User: The target is a bacterial YolD-like family protein, and the binder is an antibody Fv, numbered sequentially along each chain (HC and LC).
Target: MERPVLSEEQFAEFEFVISSAVSEDMPLFFELYDDGFIREVSGRVVYVDHLRKEFRVKDNRGDTNFVKFADILNVKNAPSG
Starting Fv: VH: EVQLQQSGAELVKPGASVKLSCTASGFTSTRSTAHWVKQRPEQGLEWIGRIRFDSGNTKYDPKFQGKATITADTSSNSAYLQLSSLTSEDTAVYYCSRRRVNSKVEYWGQGTLVTVSA VL: DIQMTQSPSSLSASLGGKVTITCKASQDISLFLAWYQHKPGKGPRLLIHYSSRLLPGIPSRFSGSGSGRDYSFSISNLEPEDIATYYCLQINKGHTFGGGTKLEIK
Every structure and every outcome discussed here is computed, and nobody has measured binding. First mutant: HC H35K with LC H95Y. HC H35 hydrogen-bonds to target E24, and LC H95 packs against target S23 and hydrogen-bonds to both its side chain and its backbone. What happens?

Advisor: The pair is computed to be unfavorable, so the start remains the incumbent. The mutant has no reliably modelled pose, so its new contacts can't be read. Lysine could in principle suit an acidic E24, and tyrosine can still hydrogen-bond, so the chemistry alone doesn't explain the drop. Nor can the two swaps be told apart.

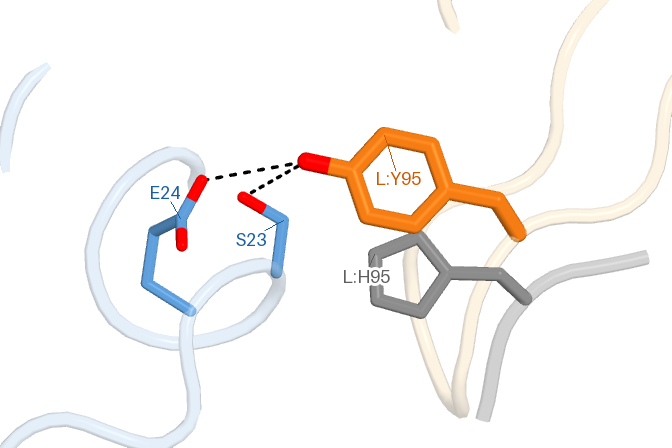
HC and LC shown around LC H95Y, with the old histidine in gray, the new tyrosine in orange and target residues S23 and E24 in blue. Each close-up shows one of several predicted models, with close polar atoms joined by dashes; only those that persist from model to model count as bonds in the text.

User: Next, HC V101S plus LC I91L. HC V101 sits in CDR-H3 against target M26 and N77; LC I91 sits in CDR-L3 against target S23.

Advisor: This mutant is inferior by the score, and the incumbent stays. Again the model doesn't settle on a trustworthy pose. Serine is smaller and more polar than valine, which probably suits M26 less well, while I91L merely trades one greasy side chain for another. That is an inference, and the double swap leaves the blame unassigned.

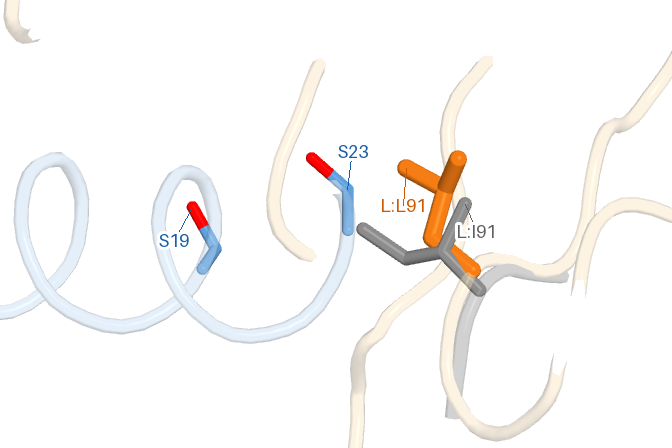
LC I91L beside target residues S19 and S23.

User: Now two light-chain aromatics: LC F32A and LC Y50F. F32 packs on target I18, S19, V22 and V48, and Y50 packs on target E15 and S19.

Advisor: Predicted affinity decreases, so neither swap is kept. With no dependable pose, the lost contacts can't be listed. Alanine is far smaller than phenylalanine and would be expected to fill less of the space beside those target residues. Y50F removes only a hydroxyl, but its share of the loss is unknown.

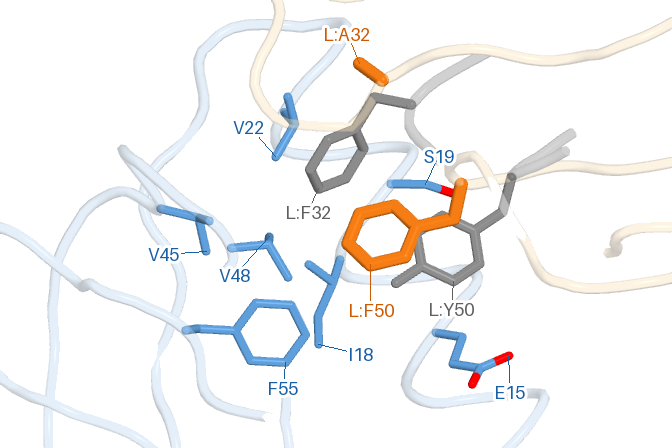
LC Y50F and F32A, with target residues E15, I18, S19, V22, V45, V48 and F55.

User: Try a single swap at LC position 91: I91T. The isoleucine packs on target S23.

Advisor: By the score, this mutant is superior, and it becomes the incumbent, so T91 is carried forward. T91 still packs on S23. Two contacts elsewhere disappear, HC V101 with N77 and LC F32 with I18, so the gain doesn't come from a longer contact list. A likely reason is polarity: threonine is a better match than isoleucine for a serine neighbor.

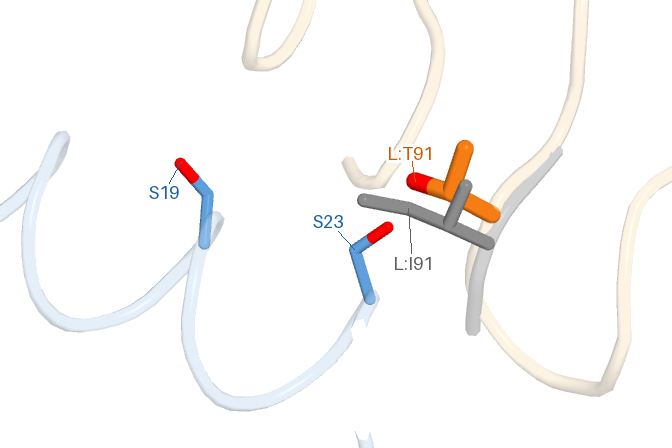
LC I91T beside target residues S19 and S23.

User: On that incumbent, HC R52H and LC N92F go in together. HC R52 hydrogen-bonds to the backbone of target E24 and D25, while LC N92 makes only slight contact with target V22.

Advisor: The pair is computed to be strongly favorable, and both swaps are carried forward. H52 keeps a hydrogen bond to the backbone of E24 and packs on M26. F92 now packs on V46, where a large nonpolar ring plausibly suits a valine better than asparagine does. Elsewhere, HC R50 gains a salt bridge with D25 and HC V101 regains N77, while LC D28 loses its hydrogen bond to Y47. How much each swap contributes isn't isolated.

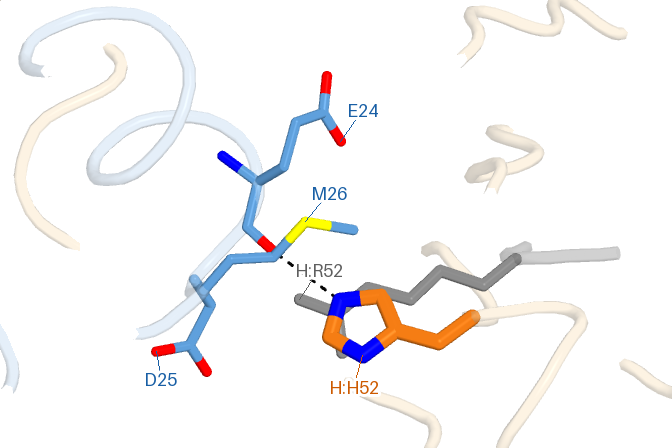
HC R52H beside target residues E24, D25 and M26.

User: Two neighbors in CDR-L1 change next: LC S30N and LC L31F. S30 packs on target V48, and L31 packs on target H50.

Advisor: Predicted affinity increases by a large margin, and N30 and F31 join the incumbent. N30 packs on both Y47 and V48 and hydrogen-bonds to the backbone of V48. F31 stays against H50, where an aromatic ring is a plausible partner for histidine. LC D28 regains Y47, LC Y50 gains a hydrogen bond to H50, and LC T91 gains one to S23, while LC H95 loses a hydrogen bond to S23. The two swaps share the credit.

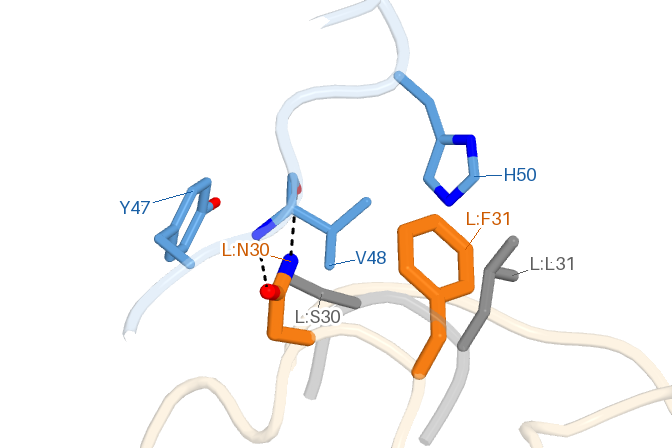
LC S30N and L31F beside target residues Y47, V48 and H50.

User: What if LC position 31 becomes valine, F31V? The phenylalanine packs on target H50.

Advisor: That is computed to be very unfavorable, and F31 stays. V31 shifts its packing to V48 and leaves H50. LC Y50 loses its hydrogen bond to H50, LC T91 loses S23, and HC R31 loses the backbone of A78. New contacts appear too, including a salt bridge from HC K104 to E13, but they don't compensate in the prediction. Valine is small and not aromatic, which probably makes it a poor partner for H50.

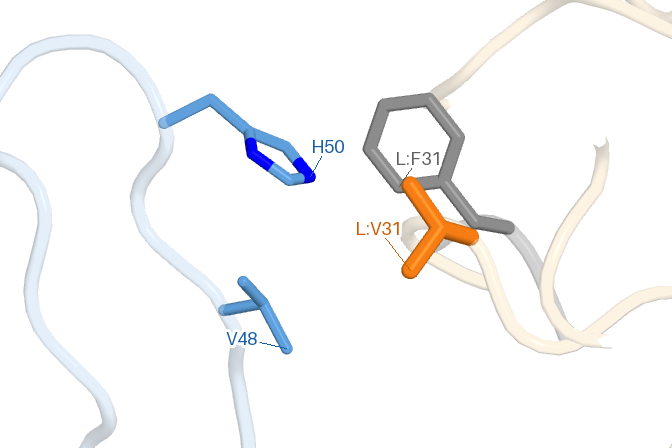
LC F31V beside target residues V48 and H50.

User: And LC F92Q? F92 now makes only light contact with target V22 and V46.

Advisor: The mutant is far inferior by the score, so F92 remains. Q92 touches the same two valines just as lightly, so its own contacts don't explain the size of the drop. Glutamine's polarity next to two valines is a likely part of it. The rest of the interface also shifts: HC R31 loses A78, LC D28 loses Y47 and LC T91 loses S23, while HC T33, LC H49 and LC H95 gain hydrogen bonds to E24, S19 and S23.

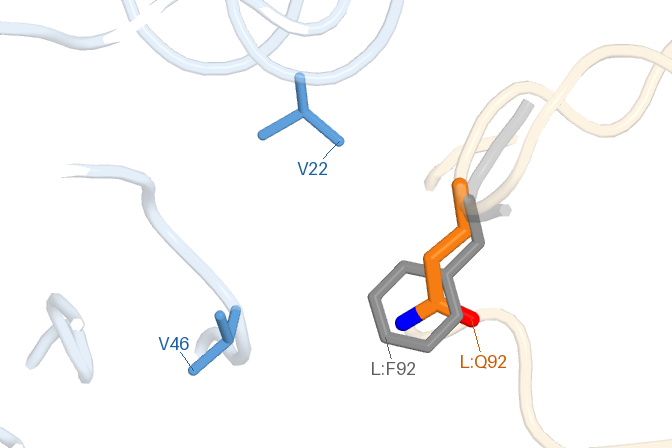
LC F92Q beside target residues V22 and V46.

User: Consider HC R50S, which removes an arginine that forms a salt bridge with target D25.

Advisor: Predicted affinity is essentially unchanged, and the incumbent is kept. S50 has no lasting contact with the target, but HC K59 now packs on D25 and forms a salt bridge with it. One positive charge seems to stand in for another, which would explain why the loss costs so little.

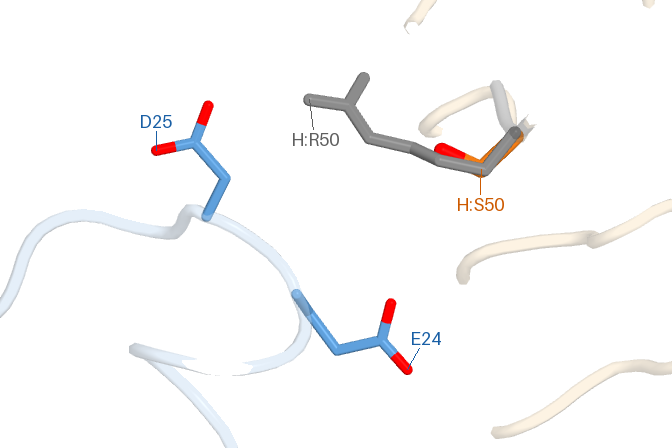
HC R50S beside target residues E24 and D25.

User: A pair across both chains: HC R31G and LC N30D. R31 hydrogen-bonds to the backbone of target A78; N30 packs on target Y47 and V48 and hydrogen-bonds to V48's backbone.

Advisor: Predicted affinity drops sharply, and neither swap is kept. G31 has no side chain to reach A78, and D30 packs on V48 alone, without the hydrogen bond. LC D28, Y50 and T91 also lose their hydrogen bonds to Y47, H50 and S23. New bonds from HC T33 to E24 and LC H49 to S19, and a salt bridge from HC K104 to E13, don't make up for this. The mutant can't show which swap does more harm.

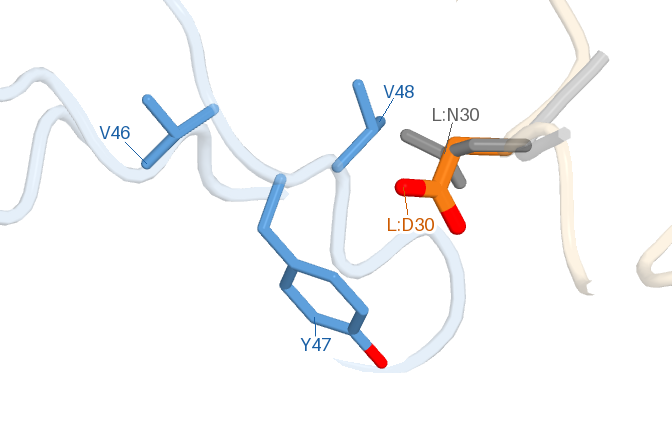
LC N30D beside target residues V46, Y47 and V48.

User: Then HC H52Y with LC D28S. H52 hydrogen-bonds to the backbone of target E24 and packs on M26, and D28 hydrogen-bonds to target Y47.

Advisor: Together they are computed to be heavily unfavorable, and the incumbent holds. Y52 still packs on M26 but no longer bonds to E24, and S28 has no steady partner. HC R50 trades its D25 salt bridge for the backbone of E24, with K59 taking over D25. HC R31 and D54 lose A78 and S80. Losing polar contacts at both sites is a reasonable explanation, though the shares are unknown.

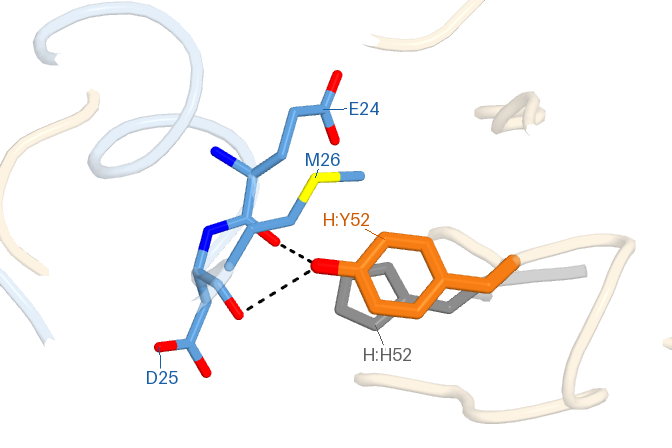
HC H52Y beside target residues E24, D25 and M26.

User: Back to LC position 92, this time F92P. The phenylalanine lightly touches target V22 and V46.

Advisor: By the score, proline is far inferior, and F92 stays. P92 keeps no steady contact with the target, and the hydrogen bonds from LC D28 to Y47 and LC T91 to S23 vanish. Proline is nonpolar but much smaller than phenylalanine, so size probably matters here as well as greasiness.

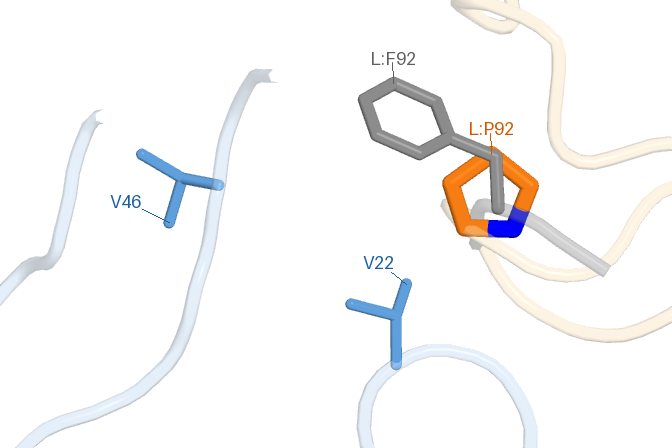
LC F92P beside target residues V22 and V46.

User: Does an aromatic fit at LC position 30? The swap is N30F, replacing the asparagine that packs on target Y47 and V48 and hydrogen-bonds to V48's backbone.

Advisor: Predicted affinity decreases, so N30 is retained. F30 still packs on Y47 and V48, but it can't make the side-chain hydrogen bond. The bonds from LC D28 to Y47, Y50 to H50 and T91 to S23 go as well. With only one swap made, the likely lesson is that packing alone isn't enough here.

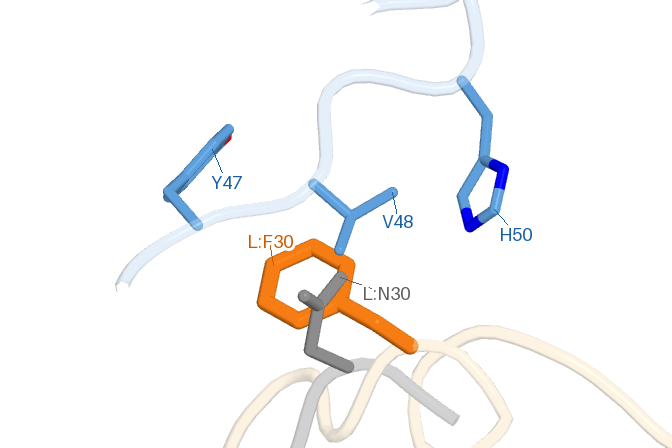
LC N30F beside target residues Y47, V48 and H50.

User: Now HC R31K with LC N30S. R31 bonds to the backbone of target A78, and N30 has the same contacts as before.

Advisor: This mutant is computed to be very unfavorable, and the incumbent is unchanged. K31 keeps the positive charge but finds no steady target contact, and S30 packs only on V48. LC Y50 and T91 lose their bonds to H50 and S23, though LC H95 gains one to S23. Serine's shorter side chain probably reaches less than asparagine's, but the two swaps aren't separated.

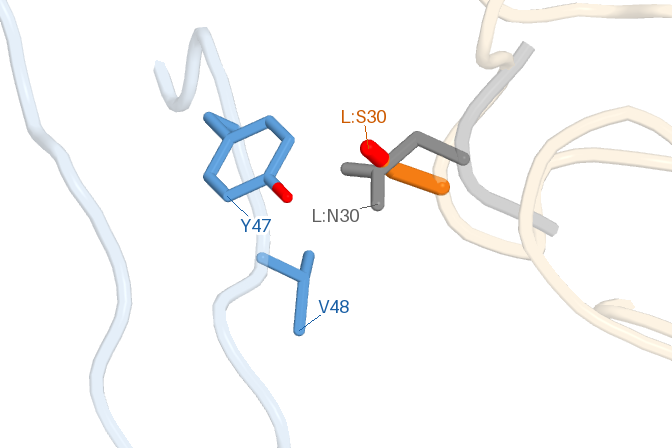
LC N30S beside target residues Y47 and V48.

User: Two position 50s at once: HC R50E and LC Y50D. HC R50 forms a salt bridge with target D25. LC Y50 packs on target E15, S19 and H50 and hydrogen-bonds to H50.

Advisor: Predicted affinity falls steeply, and both original residues stay. The new pose isn't reliable, so contacts can't be compared. Charge is the likely problem: each swap puts an acid near an acidic target residue, D25 or E15. Since HC R50S was neutral, losing the arginine alone seems tolerable, but this pair doesn't show which acid hurts more.

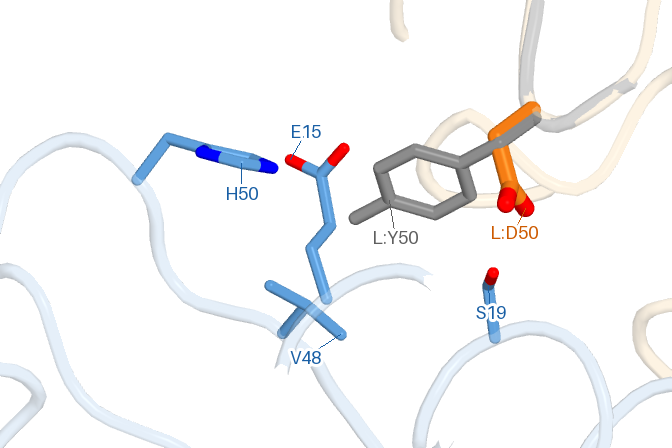
LC Y50D, laid onto the earlier design's pose, with target residues E15, S19, V48 and H50.

User: What about two glycines, HC R99G and LC D28G? R99 packs on target E24 and forms a salt bridge with it, while D28 hydrogen-bonds to target Y47.

Advisor: The pair is inferior by the score and isn't adopted. Neither glycine has a steady target contact. Glycine has no side chain to replace either polar interaction, which probably accounts for at least part of the loss. How it divides between them is unknown.

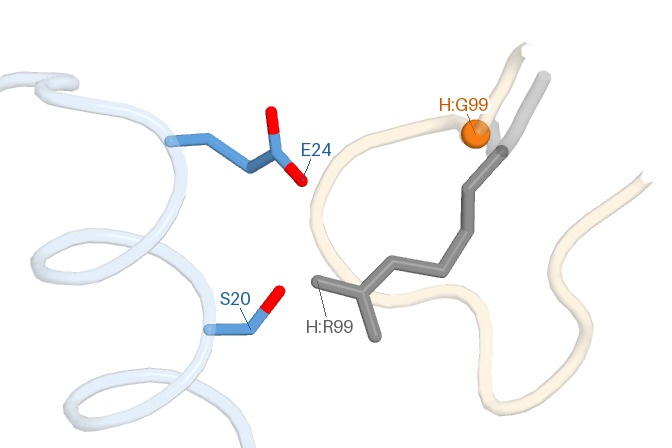
HC R99G beside target residues S20 and E24.

User: And HC K104L with LC D28E? K104 packs on target F16, and D28 bonds to target Y47.

Advisor: It is computed to be strongly unfavorable, and the incumbent survives. L104 still packs on F16, so that contact doesn't explain the result. E28 keeps the negative charge but has no steady contact with Y47. HC D54 loses S80 and HC N102 loses its packing on V17, while HC T33 gains a hydrogen bond to E24. The loss at Y47 may contribute, but the pair doesn't isolate it.

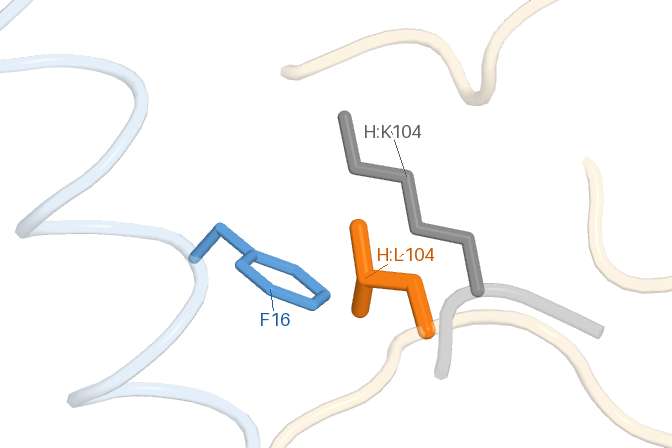
HC K104L beside target residue F16.

User: Which design is the overall best?

Advisor: It is the mutant that added LC S30N and L31F, on top of LC I91T, HC R52H and LC N92F. Its predicted affinity is far above the start's.
Best Fv: VH: EVQLQQSGAELVKPGASVKLSCTASGFTSTRSTAHWVKQRPEQGLEWIGRIHFDSGNTKYDPKFQGKATITADTSSNSAYLQLSSLTSEDTAVYYCSRRRVNSKVEYWGQGTLVTVSA VL: DIQMTQSPSSLSASLGGKVTITCKASQDINFFLAWYQHKPGKGPRLLIHYSSRLLPGIPSRFSGSGSGRDYSFSISNLEPEDIATYYCLQTFKGHTFGGGTKLEIK

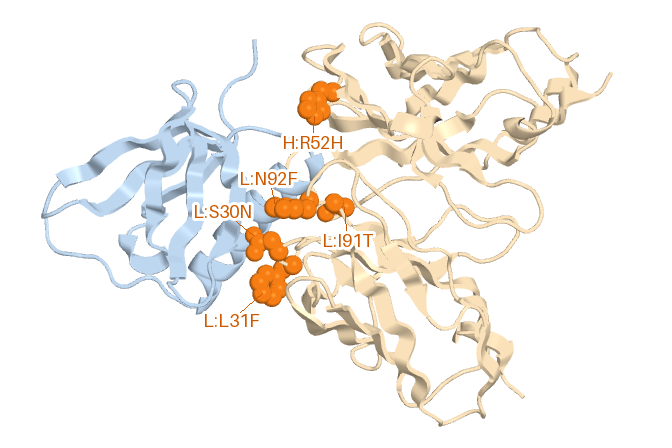
The whole final complex, with the target in pale blue, the binder in pale orange and the side chains that differ from the start as orange spheres.

User: So what does this target want from a binder?

Advisor: The predictions favor matching two different surfaces.

The heavy chain faces an acidic patch, target E24 and D25. Positive charge suits it: HC R99 pairs with E24, and R50 or K59 can serve D25. R50 itself looks replaceable by serine, but an acid there is a poor bet. HC H52 adds a bond to E24's backbone and packing on M26, beside V101. HC R31 reaches A78's backbone, and neither glycine nor lysine kept that contact, though both were tested alongside another swap.

The light chain faces target Y47, V48 and H50, with V22 and V46 nearby. The clearest evidence is from single swaps. LC 31 favors an aromatic against H50, with valine much worse. LC 92 favors a large aromatic near the valines, with glutamine and proline both much worse. LC 30 favors asparagine, which combines packing with a hydrogen bond; phenylalanine only packs. LC 91 favors small, polar threonine over isoleucine beside S23.

Other advice is more tentative, because the swaps came in pairs. Keep LC D28 for Y47, since serine, glycine and glutamate all lose that contact. Keep LC F32 and Y50 as aromatics, and avoid an acid at LC 50, near E15. In general, avoid trading a side chain that both packs and hydrogen-bonds for one that does only half the job.